# Side-chain changes in a minibinder against a ChsH2 zinc ribbon protein

The target was a ChsH2 rubredoxin-like zinc ribbon domain-containing protein from Actinomycetes.

Target sequence: MSVTVQNCRTCGGRWFPARLMCPRCGSADLAPVGVERGVVEQLTHLGDVVIASVACDPEPLLVARLHGPVEPGDVVELTDDPGASGRPVAFVPPISLPREELS

Starting binder sequence: NLKKRLREFIEMMREIVVKEVKKEGGSEDLAESMVLLMLRLIKKAKAKVMPEVSKVVKEMMKLFDKEVVKFAFTKGQKKLGKKILKKLKNN

The predicted pose of the binder on its target:
């Protein structure tokens, strides 16, 4: 599973959701790229929903709906959300991935 | 104590974001993204100015232009973010 993000072919910046022009360099040369995983940066509860900023390597930072008991620093898998929000979904893999000893 | 003050500030920030986004007719998605932006600003600001909690909002304002590009906000939504920061400063 993955989320489709944009890669700027001019400067290498990656962005989500889709933009008309690269926010870093202004180029319109943006190509789709799949991203499967990221690290939870921060999370918040808003009503019954848990929402997280997820840092992908090397980019982008994206906002996703979070499923499962997850803490900042955890690796999560990403998928496009078929629901009404249009946000990606982040979830713990079926087998927990070891987190690197980097903070 | 410092932890309690920061938690109370974060709760107040969340309330102000939701209120201001709703006032402008913004979606729940916008409110959620704005809360996460503010949390990112708080994290970076506190790492720089703690233990001086009174300086957190001022530092968030300095960081805003750099960090806001990481979120997909329209020009109007960026202006709303700055308005929210001003409201946080005055509390």
């Amino acid at each position: 599973m993955s989320v489709t993000v944009q890669n700027c072919r001019t400067c290498g910046g990656r962005w989500f959701p889709a933009r008309l022009m690269c926010p870093r360099c202004g180029s319109a040369d943006l190509a789709p790229v799949g991203v499967e995983r990221g690290v939870v940066e921060q999370l918040t509860h808003l009503g019954d929903v848990v929402i997280a900023s997820v840092a992908c390597d090397p980019e982008p930072l994206l906002v996703a709906r979070l499923h499962g008991p997850v803490e900042p620093g955890d690796v999560v898998e990403l998928t496009d959300d078929p629901g009404a929000s249009g946000r990606p979904v982040a979830f713990v893999p079926p087998i927990s991935l070891p987190r690197e000893e980097l903070s | 104590n410092l932890k309690k003050r920061l938690r109370e500030f974060i709760e107040m920030m969340r309330e102000i974001v939701v209120k201001e986004v709703k006032k402008e007719g913004g979606s729940e998605d916008l409110a959620e993204s704005m809360v996460l932006l503010m949390l990112r600003l708080i994290k970076k600001a506190k790492a720089k100015v703690m233990p001086e909690v009174s300086k957190v909002v001022k530092e968030m304002m300095k960081l805003f232009d750099k960090e806001v590009v990481k979120f997909a906000f329209t020009k109007g939504q960026k202006k709303l973010g700055k308005k929210i920061l001003k409201k946080l400063k005055n509390n």

Every structure described here, and every gain, loss or tie, was computed rather than measured.

## Round 1: R40E

R40E reversed a charge on the binder's second helix, where the arginine formed a salt bridge with target E41 and lay against target L61. Under this change, predicted affinity fell sharply. The variant could not be placed reliably on the target, plausibly because an attraction to E41 had become a repulsion. R40 stayed.

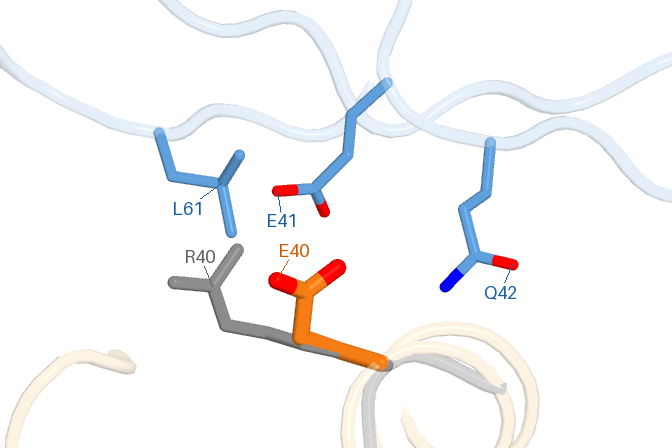
R40E overlaid on the parent's pose near target E41, Q42 and L61, with the old side chain in gray, the new one in orange and target residues in blue. In every panel, a dashed line is a polar contact in that particular model; the description keeps to bonds found in a majority of the models.

## Round 2: K70I

K70I replaced a lysine on the third helix that only grazed target L61. The binder was now predicted to bind much less readily. No dependable binding mode emerged, and so faint a contact did not explain the loss. The lysine was retained.

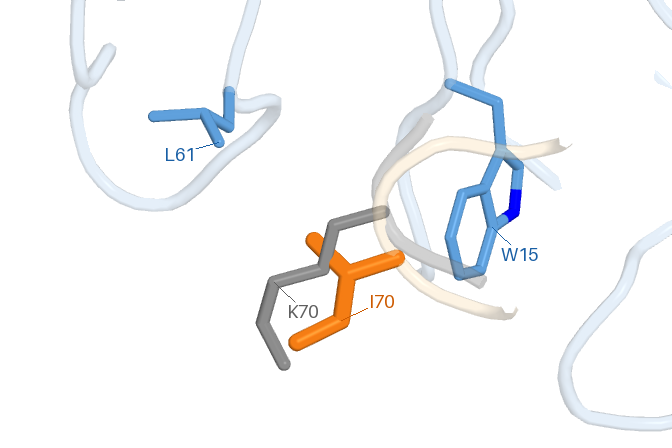
K70I superimposed on the parent's pose, beside target W15 and L61.

## Round 3: V69M and F71E

V69M altered a third-helix residue that brushed target W15, while F71E altered a loop residue resting on target L61 and V63. In the prediction, the pair seemed to hurt binding badly. The variant's placement was uncertain. A carboxylate would be a poor partner for those aliphatic side chains, which made F71E the likelier cause, though neither change was tested alone. Both were dropped.

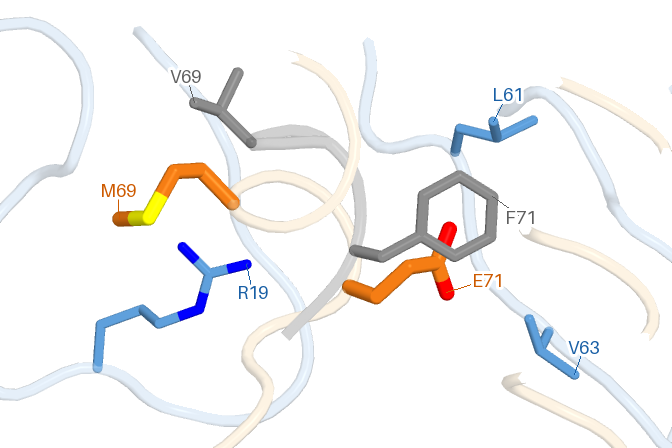
F71E and V69M, with target R19, L61 and V63.

## Round 4: A72P

A72P put proline in place of a loop alanine that made glancing contact with target F16, P17 and R19. Set against the parent sequence, its computed affinity came out about even.

The proline packed against target P17 and V63, while binder E32 picked up target T44 and binder L36 reached target L43. However, binder D29 and E32 gave up interactions with target R87, so gains and losses may have cancelled. The alanine stayed.

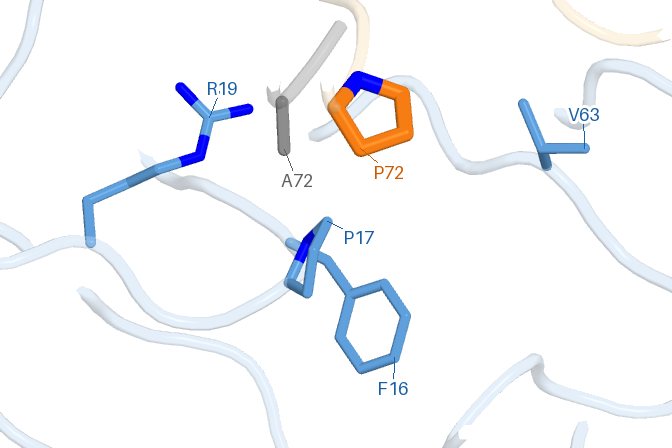
A72P among target F16, P17, R19 and V63.

## Round 5: D29H and L36K

D29H and L36K both fell on the second helix. The aspartate held target R87 through a salt bridge, a backbone hydrogen bond and packing, and the leucine covered target I51, A52, S53 and V63. With these changes, expected affinity dropped steeply.

No convincing complex was obtained. Burying lysine against a mostly nonpolar strand surface was probably costly, although losing the salt bridge could also have contributed. Neither change was kept.

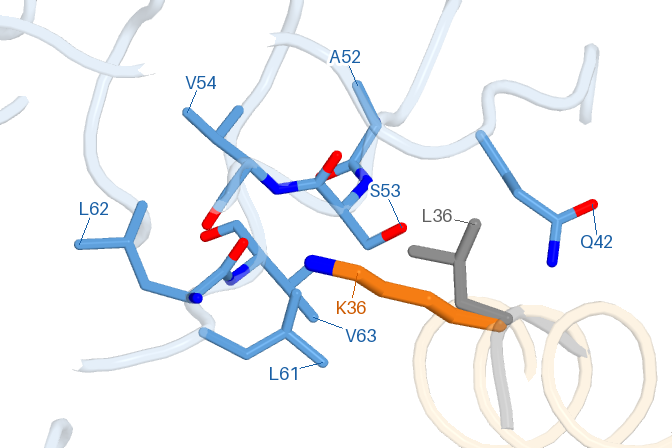
L36K laid onto the parent's pose, with target residues including A52, S53 and V63.

## Round 6: K43Q

K43Q removed the charge from a second-helix residue that leaned on target Q42. The modelled binder now engaged the target far less readily, with no well-defined position. The lysine's reach or its charge may have mattered, but the packing alone hardly accounted for so large an effect. K43 remained.

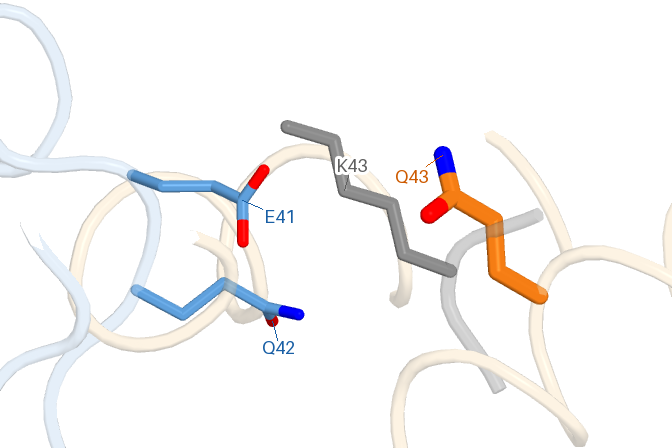
K43Q overlaid on the parent's pose, next to target E41 and Q42.

## Round 7: S33V and L36Q

On the second helix, S33V removed a hydroxyl from a residue hydrogen-bonded to target R87, and L36Q put an amide where leucine met target I51, A52, S53 and V63. Together they appeared very damaging to predicted binding.

The variant had no trustworthy bound arrangement. As in round 5, a polar residue at binder position 36 was a reasonable suspect, but the accompanying change prevented a clean assignment. The pair was discarded.

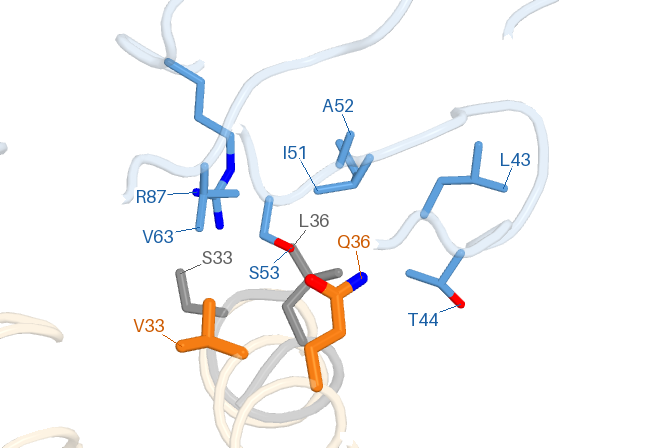
L36Q and S33V on the parent's pose, with target residues including I51, S53, V63 and R87.

## Round 8: R14K and V18F

R14K and V18F changed the first helix, where the arginine hydrogen-bonded to target T44 and the valine touched target L46. The variant's predicted affinity came out far ahead of the parent sequence's.

Binder K14 kept the bond to T44, added one to the backbone of target H45, and packed along T44 and L46. Binder F18 stayed on L46. Lysine may fit this strand better than arginine, and the ring may cover the leucine more fully, but their contributions could not be separated. Both entered the parent sequence.

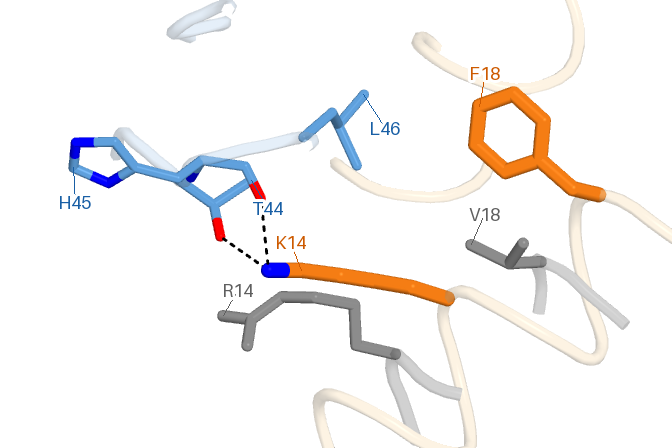
R14K and V18F against target T44, H45 and L46.

## Round 9: E32I and A72Y

E32I replaced a second-helix glutamate that formed salt bridges with target R65 and R87 and packed against target L46, I51 and R87. A72Y enlarged the loop alanine, which by now touched target W15 and made a backbone hydrogen bond to target R19. Under the two changes, computed affinity went down a long way.

The isoleucine kept only L46 and I51. The tyrosine lay across target W15, F16 and P17 and bonded to the F16 backbone, but the R19 bond disappeared, as did the backbone bond from binder L39 to target Q42. The lost polar interactions probably outweighed the added packing, though neither change could be blamed alone. Both were set aside.

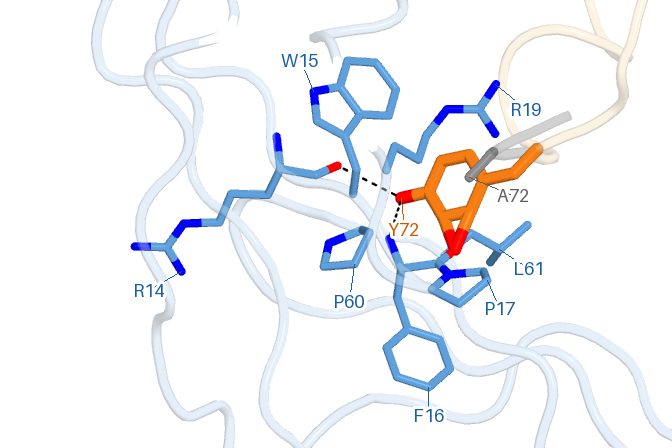
A72Y with target residues including W15, F16, P17 and R19.

## Round 10: K14F

K14F put an aromatic ring in place of the lysine that engaged target T44, H45 and L46. The binder was now expected to bind far less readily, and its location on the target was unresolved. Phenylalanine cannot supply the lysine's side-chain hydrogen bonds, which was a likely reason. K14 was kept.

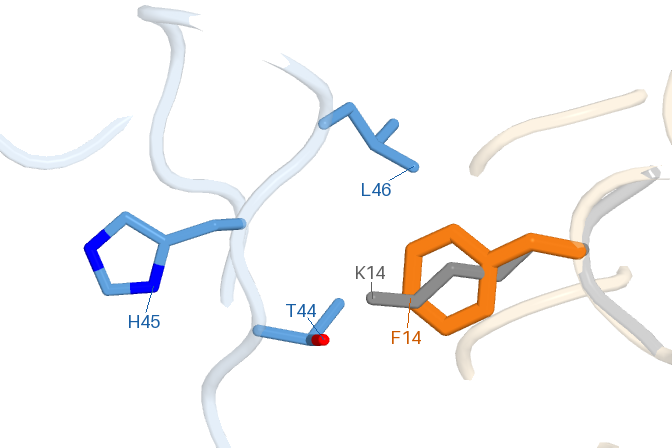
K14F superimposed on the parent's pose at target T44, H45 and L46.

## Round 11: L36M

L36M exchanged the leucine over target I51, A52, S53 and V63 for a longer, unbranched side chain. By the prediction, this seemed to help binding.

Methionine kept those contacts and also reached target Q42. Elsewhere, binder E28 gained a salt bridge with target R87, and binder R40 a backbone hydrogen bond to Q42. A flexible, nonpolar side chain may have let the helix settle more comfortably on the strands. M36 was carried forward.

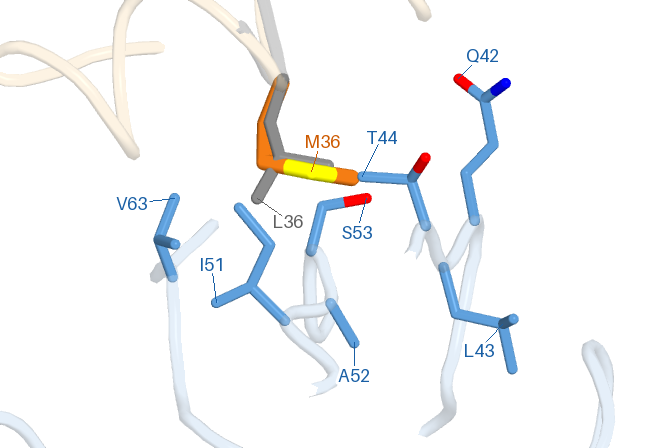
L36M with target residues including Q42, I51, A52, S53 and V63.

## Round 12: D29F

D29F replaced the second-helix aspartate that packed against target R87 and paired with its charge. In computed affinity, the variant finished ahead of the parent sequence.

The phenylalanine still lay against R87 and extended to target F16, P17 and V63, while binder R40 regained contact with target L61. Covering that nonpolar patch was apparently worth more than the salt bridge, perhaps because binder E28 and E32 still offered R87 acidic partners. F29 joined the parent sequence.

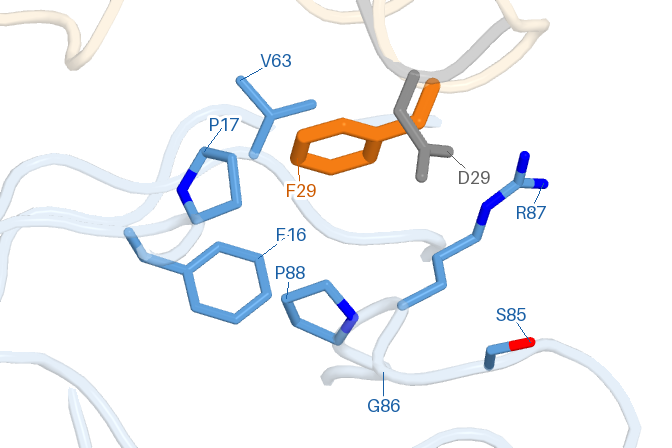
D29F with target residues including F16, P17, V63 and R87.

## Round 13: A72P

A72P was made again, this time with the alanine resting on target W15 and bonded through its backbone to target R19. In this background, predicted affinity fell heavily.

Proline preserved those interactions and added target F16, but binder T74 and Q77 both let go of R19, and binder R40 left target L61. The rigid ring may have displaced the segment that followed it. The tie in round 4 suggested that proline's cost depended on how the loop was already seated.

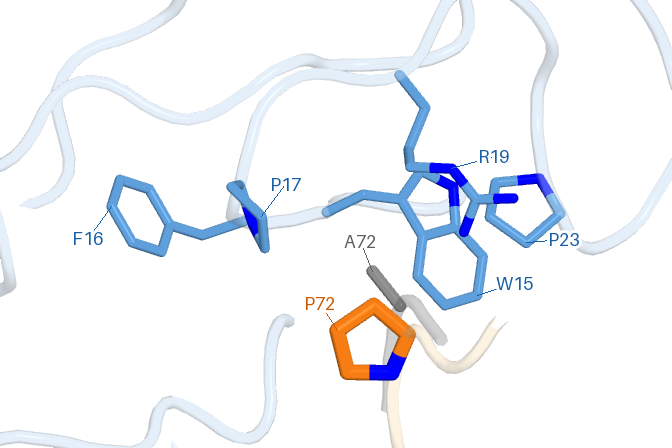
A72P beside target W15, F16, P17, R19 and P23.

## Round 14: E28D

E28D shortened a second-helix acid that formed salt bridges with target R65 and R87. The binder was predicted to bind much as before. Aspartate only skirted the arginines, so close pairing from this position seemed to add little, though the retained charge may still have helped. The parent sequence kept E28.

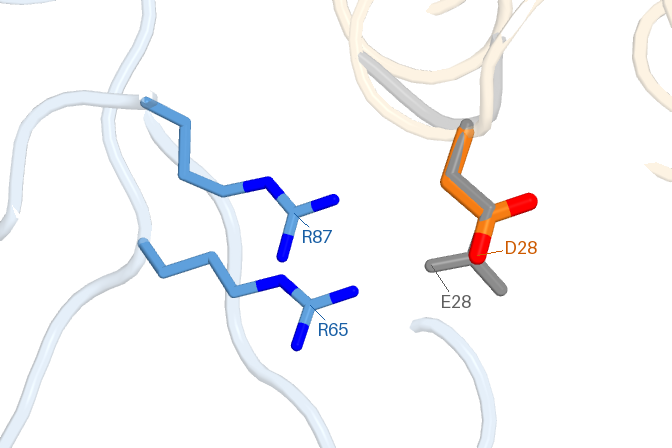
E28D near target R65 and R87.

## Round 15: F71M

F71M swapped the loop phenylalanine on target L61 and V63 for a slimmer hydrophobic residue. This appeared to weaken modelled binding. Methionine scarcely reached either residue, and binder R40 lost its backbone bond to target Q42. The site probably needed the ring's breadth as well as its nonpolar character, and F71 stayed.

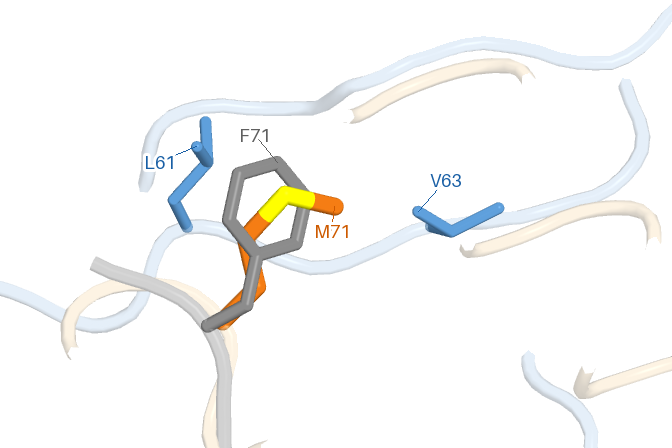
F71M beside target L61 and V63.

## Round 16: K14I

K14I placed a branched hydrocarbon where lysine hydrogen-bonded to target T44 and the H45 backbone and lay along T44 and L46. Against the parent sequence, its predicted affinity came out far behind. Only the L46 contact survived. Together with round 10, this suggested that packing could not replace a hydrogen-bond donor here. The change was dropped.

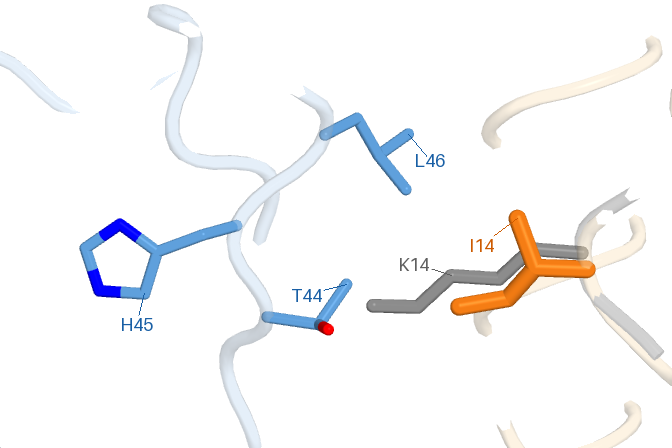
K14I at target T44, H45 and L46.

## Round 17: M50G

M50G removed a binder loop side chain that had no persistent contact with the target. Under this change, expected affinity held roughly steady. Glycine made no lasting contact either, consistent with a position outside the interface. The methionine was left in place.

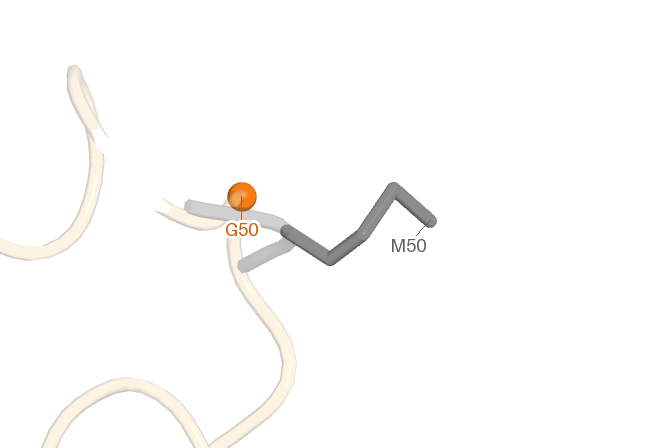
M50G, with no target residue near enough to be drawn.

## Round 18: M36Y

M36Y introduced a phenol ring where methionine contacted target Q42, I51, A52, S53 and V63. The binder was now computed to bind much less readily. No reliable complex emerged, possibly because tyrosine was too bulky and rigid to fit between helix and strands. M36 remained.

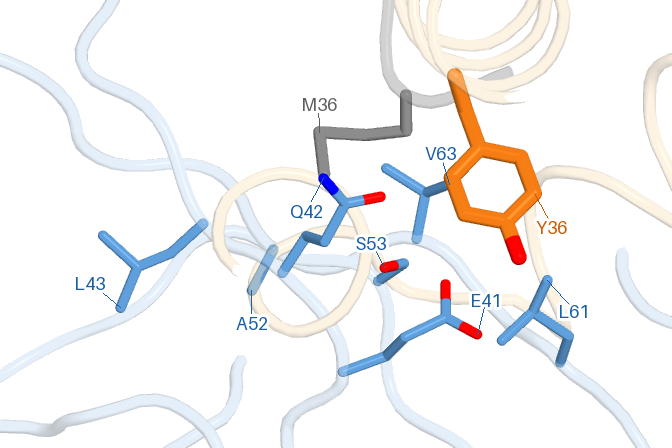
M36Y laid onto the parent's pose, with target residues including Q42, A52, S53 and V63.

## What the target wants from a binder

The best design carried R14K, V18F, D29F and L36M, and its predicted binding was far better than that of the starting binder.

Final sequence: NLKKRLREFIEMMKEIVFKEVKKEGGSEFLAESMVMLMLRLIKKAKAKVMPEVSKVVKEMMKLFDKEVVKFAFTKGQKKLGKKILKKLKNN

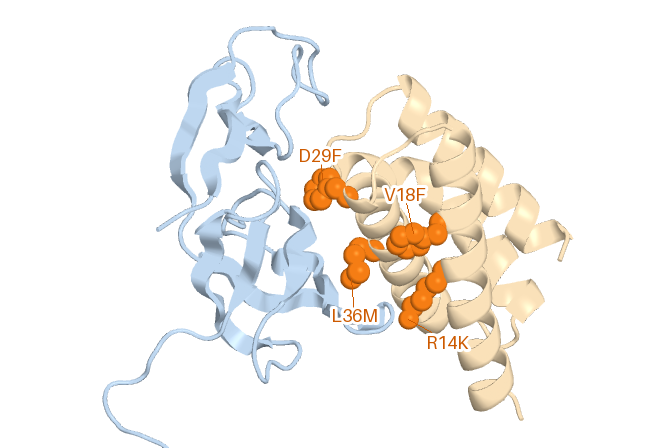
The whole final complex, with the target in pale blue, the binder in pale orange and the side chains that differ from the start as orange spheres.

The predictions favored a hydrophobic center formed by binder positions 29, 36 and 71, all meeting target V63. Phenylalanine did best at 29, where it reached target F16 and P17, and at 71, where it covered target L61. At 36, methionine surpassed leucine, while tyrosine fared very poorly, as did the double changes containing lysine or glutamine.

Around this center, the predictions favored matched polar groups. Binder position 14 called for a long hydrogen-bond donor toward target T44 and H45, with lysine doing best in the company of F18 on target L46. Arginine suited binder position 40 opposite target E41, and the acids at binder 28 and 32 faced target R65 and R87, with either acid serving at 28. Binder A72, T74 and Q77 held target R19.

The changes to avoid, on these predictions, were a hydrophobic residue at binder position 14, an acid at 40, a bulky ring or probably a polar group at 36, loss of the ring at 71, and proline at 72 once that loop was seated on R19. The lysines at binder 43 and 70 were also worth keeping, although their contacts did not reveal why.